# Fitting a nanobody to an HPt domain

Target, an HPt domain-containing protein: MQHRPTPSEPLWAAACGEHLDPEVIASLVDLGGEDEPDLIVELIDLFFEDADVRILDLENAFKAHDWDQVVRVAHTLKGASGTIGAIRLSEACKAVEMEARDGGLTSESLDRAIESHLSAQFSLVCLRAQLTGLDGGHQQRTA

Starting nanobody: QVQLQESGGGLVQPGGSLRLSCAASGTSSNLLLAGWYRQAPGKERELVASIILGVRPRYAESVEGRFTISRDNVKNTLYLQMNSLKPEDTAMYYCRDRRTRSWGQGTQVTVSS

The two are predicted to dock like this:
Amino acid sequence: MQHRPTPSEPLWAAACGEHLDPEVIASLVDLGGEDEPDLIVELIDLFFEDADVRILDLENAFKAHDWDQVVRVAHTLKGASGTIGAIRLSEACKAVEMEARDGGLTSESLDRAIESHLSAQFSLVCLRAQLTGLDGGHQQRTA
Amino acid sequence: QVQLQESGGGLVQPGGSLRLSCAASGTSSNLLLAGWYRQAPGKERELVASIILGVRPRYAESVEGRFTISRDNVKNTLYLQMNSLKPEDTAMYYCRDRRTRSWGQGTQVTVSS
């Protein structure tokens, strides 16, 4: 069943879907407040740059059977994704980290992390457009 | 529960240096969105330096070029390297995990002329 935002919900809430935690996003918007209104956008942009690199590092470490490197990269991506509210990606990275520590990491778990990354990326692109569109429209005196 | 422990404060002469540390413990703190704040006697707490996703530093104008914020991923520890210290840097310095909104107890920095 598709969730429809209520009149009291921010317009960007629907962009979160199942891949972004709207409570985390709301807290990040609130954290920026009036003093740092672009904080959430900056955080999204930095996450894009960091996550793309981490996914490549993860794939390369897996191919090399460098399980210590897989653990380190997955741990870092788990934390970054959790910070931005990419909850499915964070859980997928947690699974990769745990399985690599145990010596049982499969290509299926790695593929799930890659797929979760692509899904989170899509949702974050949509969210970013909503946040900058509202911000840009507000600056142009929209009603 | 997040626990933040600052250390490294002390008494130093003008022009001196100090390095503050903030060790995070608990299940939810990773200090990827974190900062250092300070409060001088009779003044409001102010942001000194912050770090975004552990890599993007930001500084108050009053400390730019003199202070460096950094994070150690392995130790889960936030640092503030303070160089060219001035008497106006005298304050209680606090670590904050901005994601969890947690504060440390603070560490005193005193720069005496």

The site is largely helical, with hydrophobic target residues such as L31, L43 and L46 near acidic ones such as D30, E42 and, in a loop, E36. Numbering runs sequentially along each chain, without an antibody scheme, and every edit is to the nanobody. All structures and binding effects here are computed from modelled interfaces, not measured.

## 1. P57T and R58K

Problem: The starting design has no reliable placement, so CDR2 residues P57 and R58 have no known partners. Do P57T and R58K reduce its predicted hold on the target?

Solution: No, the modelled hold becomes firmer, and this mutant becomes the current lead. K58 forms a salt bridge with target E42, while T57 makes no lasting contact. Removing proline may free the backbone, but the edits cannot be credited separately.

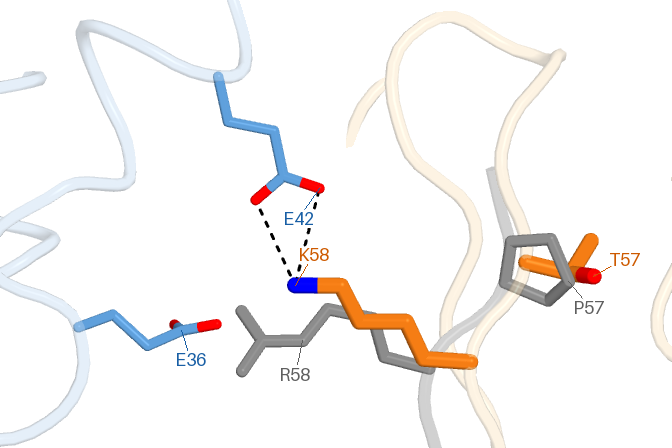
R58K and P57T with target E36 and E42, old side chains in gray, new ones in orange and target residues in blue. Each close-up shows one of several predicted models, with close polar atoms joined by dashes; the discussion ignores those that don't recur across predictions.

## 2. L33I and R98F

Problem: L33 in CDR1 grazes target L28 and L31, and R98 in CDR3 pairs with target E36. What is the predicted binding outcome of L33I with R98F?

Solution: A reduction, with no dependable pose. Phenylalanine cannot form the salt bridge, though the reshaped residue 33 may also matter.

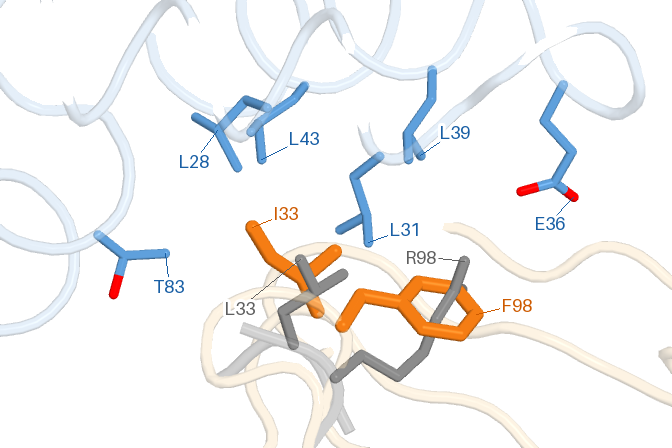
L33I and R98F with target L28, L31 and E36.

## 3. L33V and R98Q

Problem: At those same contacts, would L33V with R98Q make a stronger or a weaker candidate?

Solution: Weaker, the prediction suggests, and the pose is uncertain. Glutamine is polar but uncharged, and valine is shorter than leucine, so both contacts may suffer.

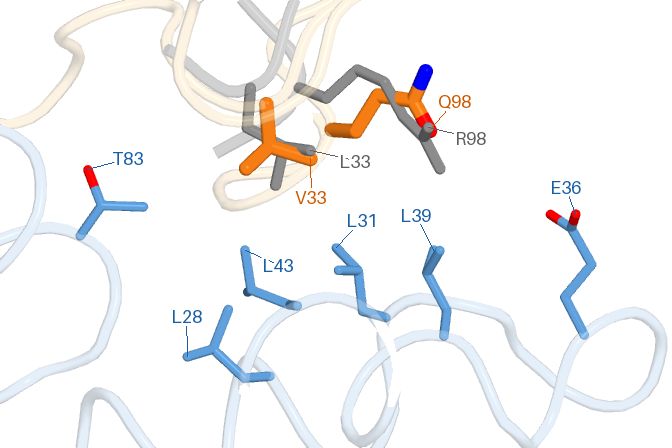
L33V and R98Q with target L28, L31 and E36.

## 4. L32I and K58R

Problem: L32 in CDR1 rests on target G79, and K58 pairs with target E42. Does the L32I, K58R mutant lose predicted affinity?

Solution: Yes, it does, and it finds no settled position. Arginine keeps the charge, so shape may matter at either site.

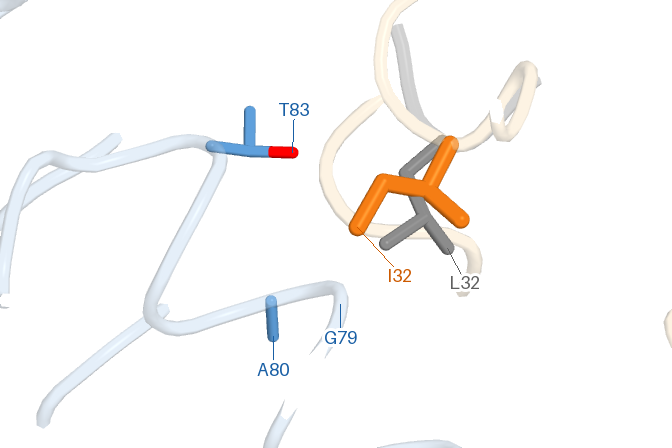
L32I with target G79, A80 and T83.

## 5. L33G and I52L

Problem: L33 brushes target L28 and L31, while I52 in CDR2 lies against target L43 and L46. Do L33G and I52L loosen the modelled hold?

Solution: Yes, greatly, and placement becomes unreliable. Glycine removes a hydrophobic side chain and may slacken the loop, but this pair cannot tell us what either edit does alone.

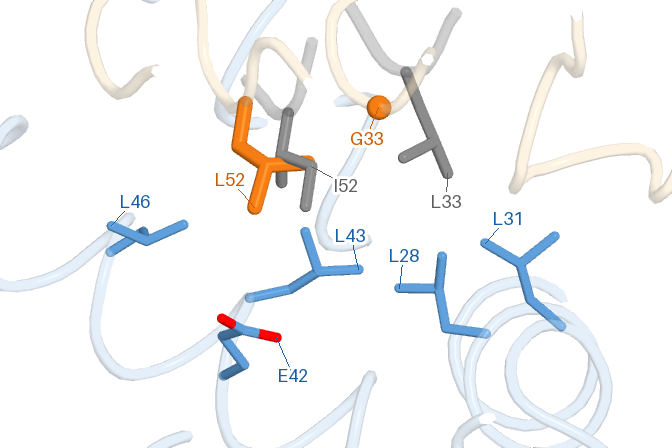
I52L and L33G with target L28, L31, L43 and L46.

## 6. R98S and R101K

Problem: In CDR3, R98 pairs with target E36, while R101 pairs with target D30 and leans on target L31. What binding outcome is computed for R98S with R101K?

Solution: A large reduction, without a clear pose. Serine gives up charge and reach, and lysine lacks arginine's broad hydrogen-bonding tip, so both salt bridges may be compromised.

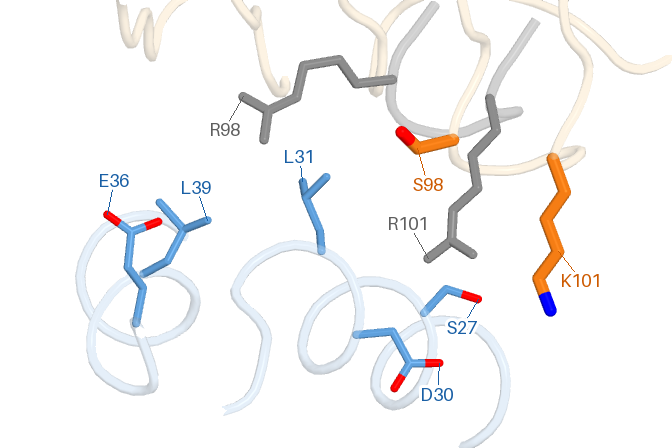
R101K and R98S with target D30, L31 and E36.

## 7. L32G and L53I

Problem: L32 covers target G79, and L53 in CDR2 nestles among target L43, L46, F47, A80 and T83. Is the L32G, L53I mutant predicted to be stronger or weaker?

Solution: Much weaker, it seems, with no trustworthy pose. Glycine leaves nothing to cover target G79, and isoleucine, branching nearer the backbone, may fit the hydrophobic patch poorly.

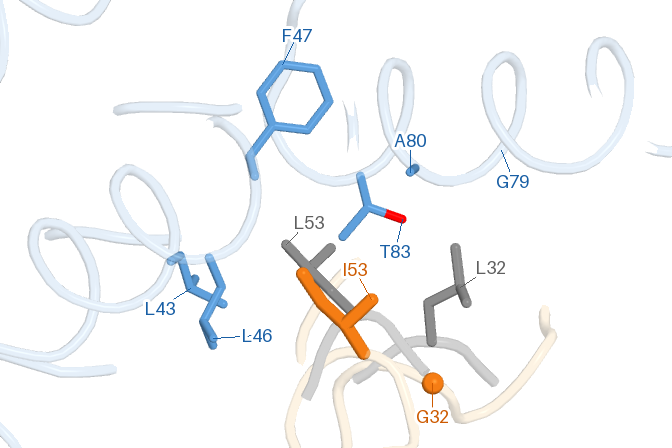
L53I and L32G with target L43, L46, F47 and G79.

## 8. K58F and R99Y

Problem: K58 pairs with target E42, and R99 in CDR3 lies on target T83. Do K58F and R99Y cost affinity?

Solution: Yes, predicted affinity falls, and the pose is unresolved. Losing the charge that complements target E42 is a plausible cause, as is tyrosine's bulk.

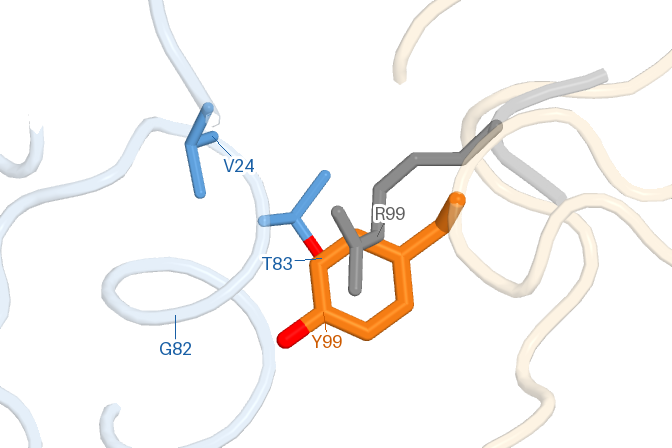
R99Y with target V24, G82 and T83.

## 9. N30S and R101Y

Problem: N30 in CDR1 skims target G79 and T83, while R101 meets target D30 and L31. Do N30S and R101Y reduce the computed hold?

Solution: Yes, it is reduced, and no convincing pose emerges. Tyrosine's inability to form a salt bridge is the likelier cause, since N30 makes so little contact.

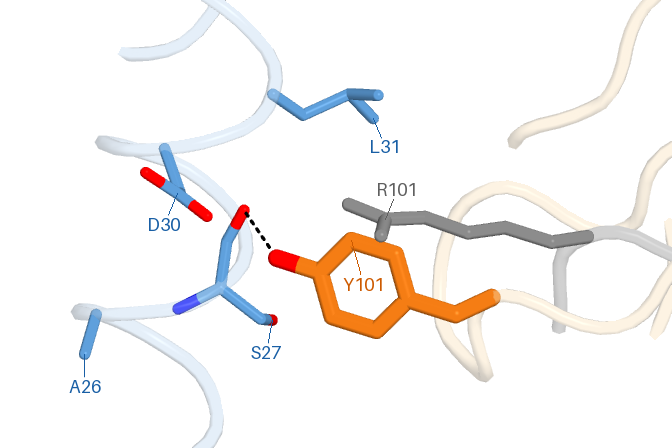
R101Y with target S27, D30 and L31.

## 10. L32M and L53I

Problem: L32 sits over target G79, and L53 fills the patch around target F47. What is the expected binding outcome of L32M with L53I?

Solution: A reduction, again with uncertain placement. Both residues remain hydrophobic, which suggests that at least one position needs leucine's particular shape.

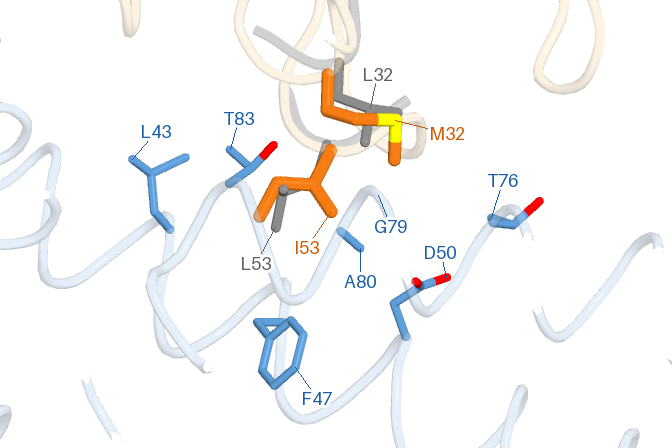
L53I and L32M with target L43, F47, G79 and T83.

## 11. L53G and R56M

Problem: Near L53 and its hydrophobic patch, R56 pairs with target E42 and lies along target L46. Would L53G with R56M be a stronger or a weaker candidate?

Solution: Far weaker in the prediction, with no reliable pose. Emptying the patch and removing a salt bridge could each contribute.

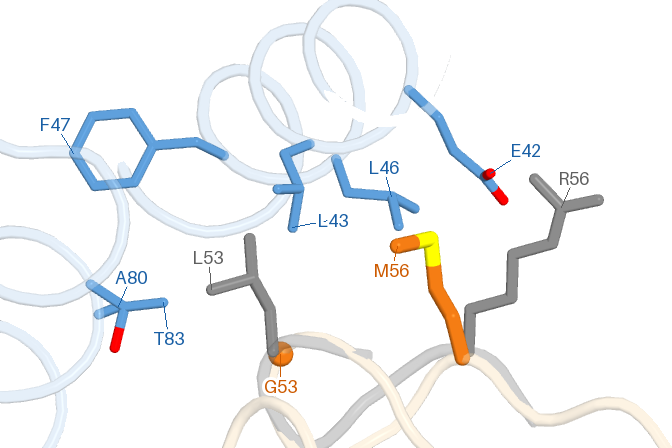
R56M and L53G, laid onto the earlier design's pose, with target E42, L43, L46 and F47.

## 12. L53I and V55A

Problem: L53 occupies the same patch, and V55 in CDR2 just reaches target D50. Does the L53I, V55A mutant lose modelled affinity?

Solution: Yes, a great deal, and its position is unsettled. Every mutant carrying L53I has fared worse, which casts suspicion on that edit without isolating it.

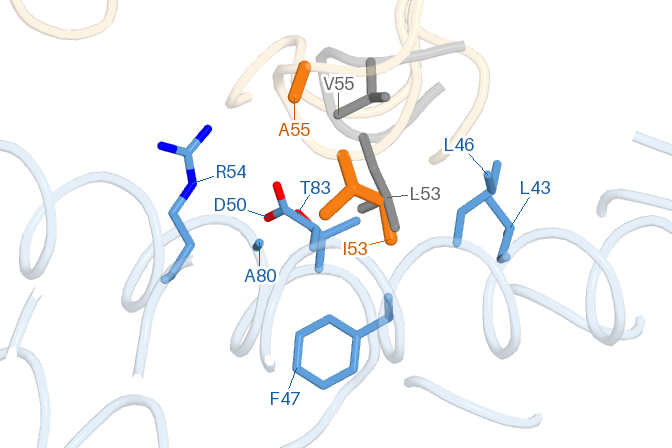
L53I and V55A with target L43, F47 and D50.

## 13. V55I and R99E

Problem: V55 grazes target D50, and R99 rests on target T83. Do V55I and R99E reduce the predicted hold?

Solution: No, it becomes firmer, and both edits enter the current lead. The larger I55 sits more fully against target D50, while E99 keeps the contact with target T83 and adds a hydrogen bond to it. Either could explain the gain.

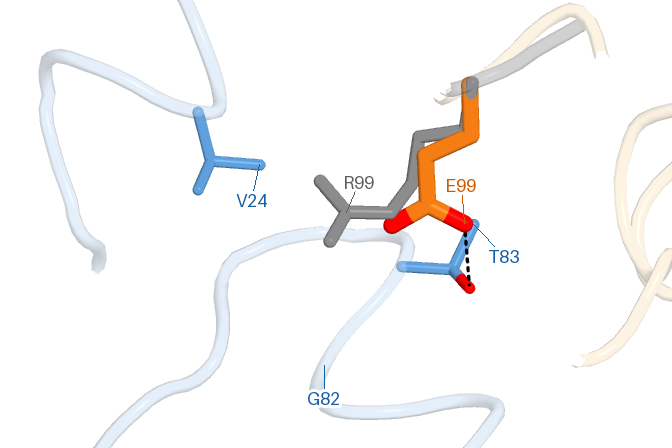
R99E with target V24, G82 and T83.

## 14. R101D

Problem: In the current lead, R101 hydrogen-bonds to the side chain and backbone of target S27, pairs with target D30 and leans on target L31. What is the predicted binding outcome of R101D?

Solution: A reduction. D101 keeps no steady contact, probably because it is short and shares the negative charge of target D30. This single edit isolates the value of R101.

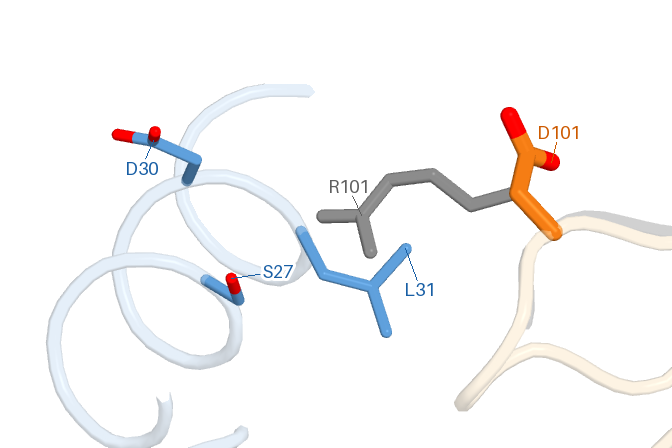
R101D with target S27, D30 and L31.

## 15. N30G and R101T

Problem: N30 skims target G79 and T83, and R101 engages target S27, D30 and L31. Would N30G with R101T be stronger or weaker?

Solution: Weaker, the model suggests. Neither new residue stays in contact. Threonine is neutral, so lost reach and positive charge may be enough to hurt, although N30G could contribute.

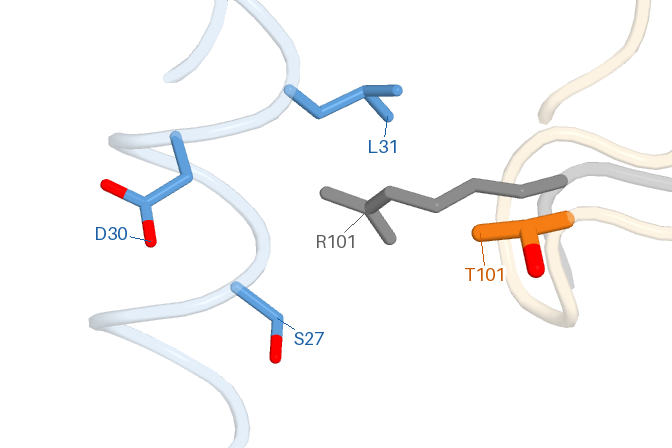
R101T with target S27, D30 and L31.

## 16. I52L

Problem: I52 lies against target L43 and L46. Does I52L on its own lose affinity?

Solution: No, it gains greatly in predicted affinity and becomes the current lead. L52 keeps both contacts and also reaches target L39 and E42, probably because leucine branches farther from the backbone. This points to L33G as the trouble in mutant 5, though the surrounding sequence differs.

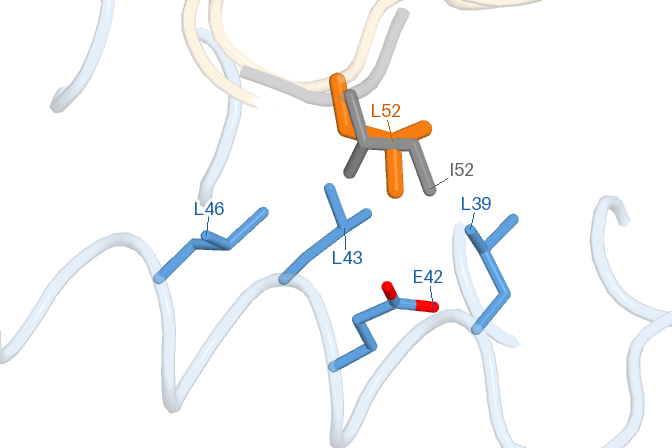
I52L with target L39, E42, L43 and L46.

## 17. N30S and L52M

Problem: N30 brushes target G79 and T83, while L52 contacts target L39, E42, L43 and L46. Do N30S and L52M reduce the modelled hold?

Solution: Yes, sharply. S30 grazes only target T83, M52 misses target L39, and the nanobody's L33 loses its contact with target L31. Unbranched methionine may seat the interface less well, but N30S could share the blame.

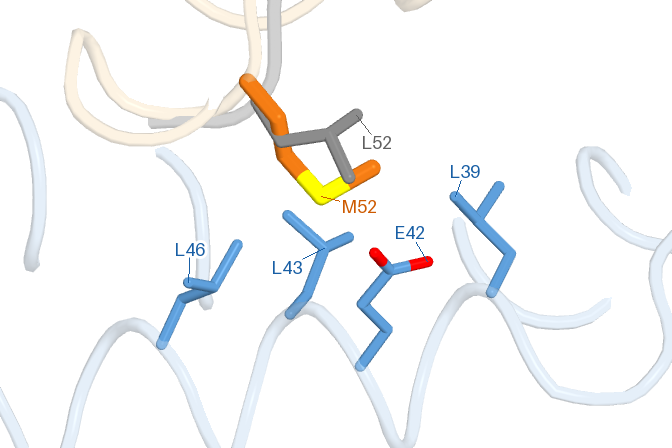
L52M with target L39, E42, L43 and L46.

## What this target wants

The best design is mutant 16, carrying I52L, V55I, P57T, R58K and R99E. It is predicted to bind far better than the start, with moderate confidence in the modelled interface.

Final nanobody: QVQLQESGGGLVQPGGSLRLSCAASGTSSNLLLAGWYRQAPGKERELVASILLGIRTKYAESVEGRFTISRDNVKNTLYLQMNSLKPEDTAMYYCRDRETRSWGQGTQVTVSS

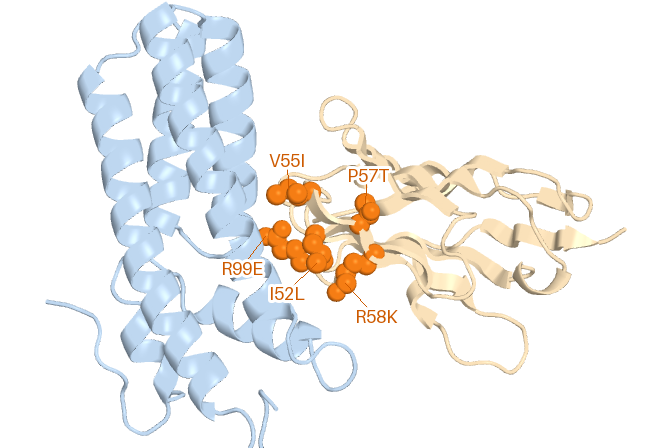
The final complex, with the target in pale blue, the nanobody in pale orange and side chains that differ from the start as orange spheres.

The predictions favor a hydrophobic centre built from leucines. The nanobody's L52 and L53 cover the patch around target L43 and L46, with L33 against target L31 and L43, and L32 over target G79. Shape counts as well as hydrophobicity, most clearly at position 52.

Around that centre, they favor long, positive side chains facing the target's acids: R56 and K58 at target E42, R98 at target E36, and R101 at target D30. I55 against target D50 and a hydrogen bond from E99 to target T83 are favored as a pair.

They disfavor shrinking or reshaping the leucines and replacing the residues that form salt bridges. Most of that evidence comes from paired edits, so the firmest predicted lessons are leucine at 52 and arginine at 101.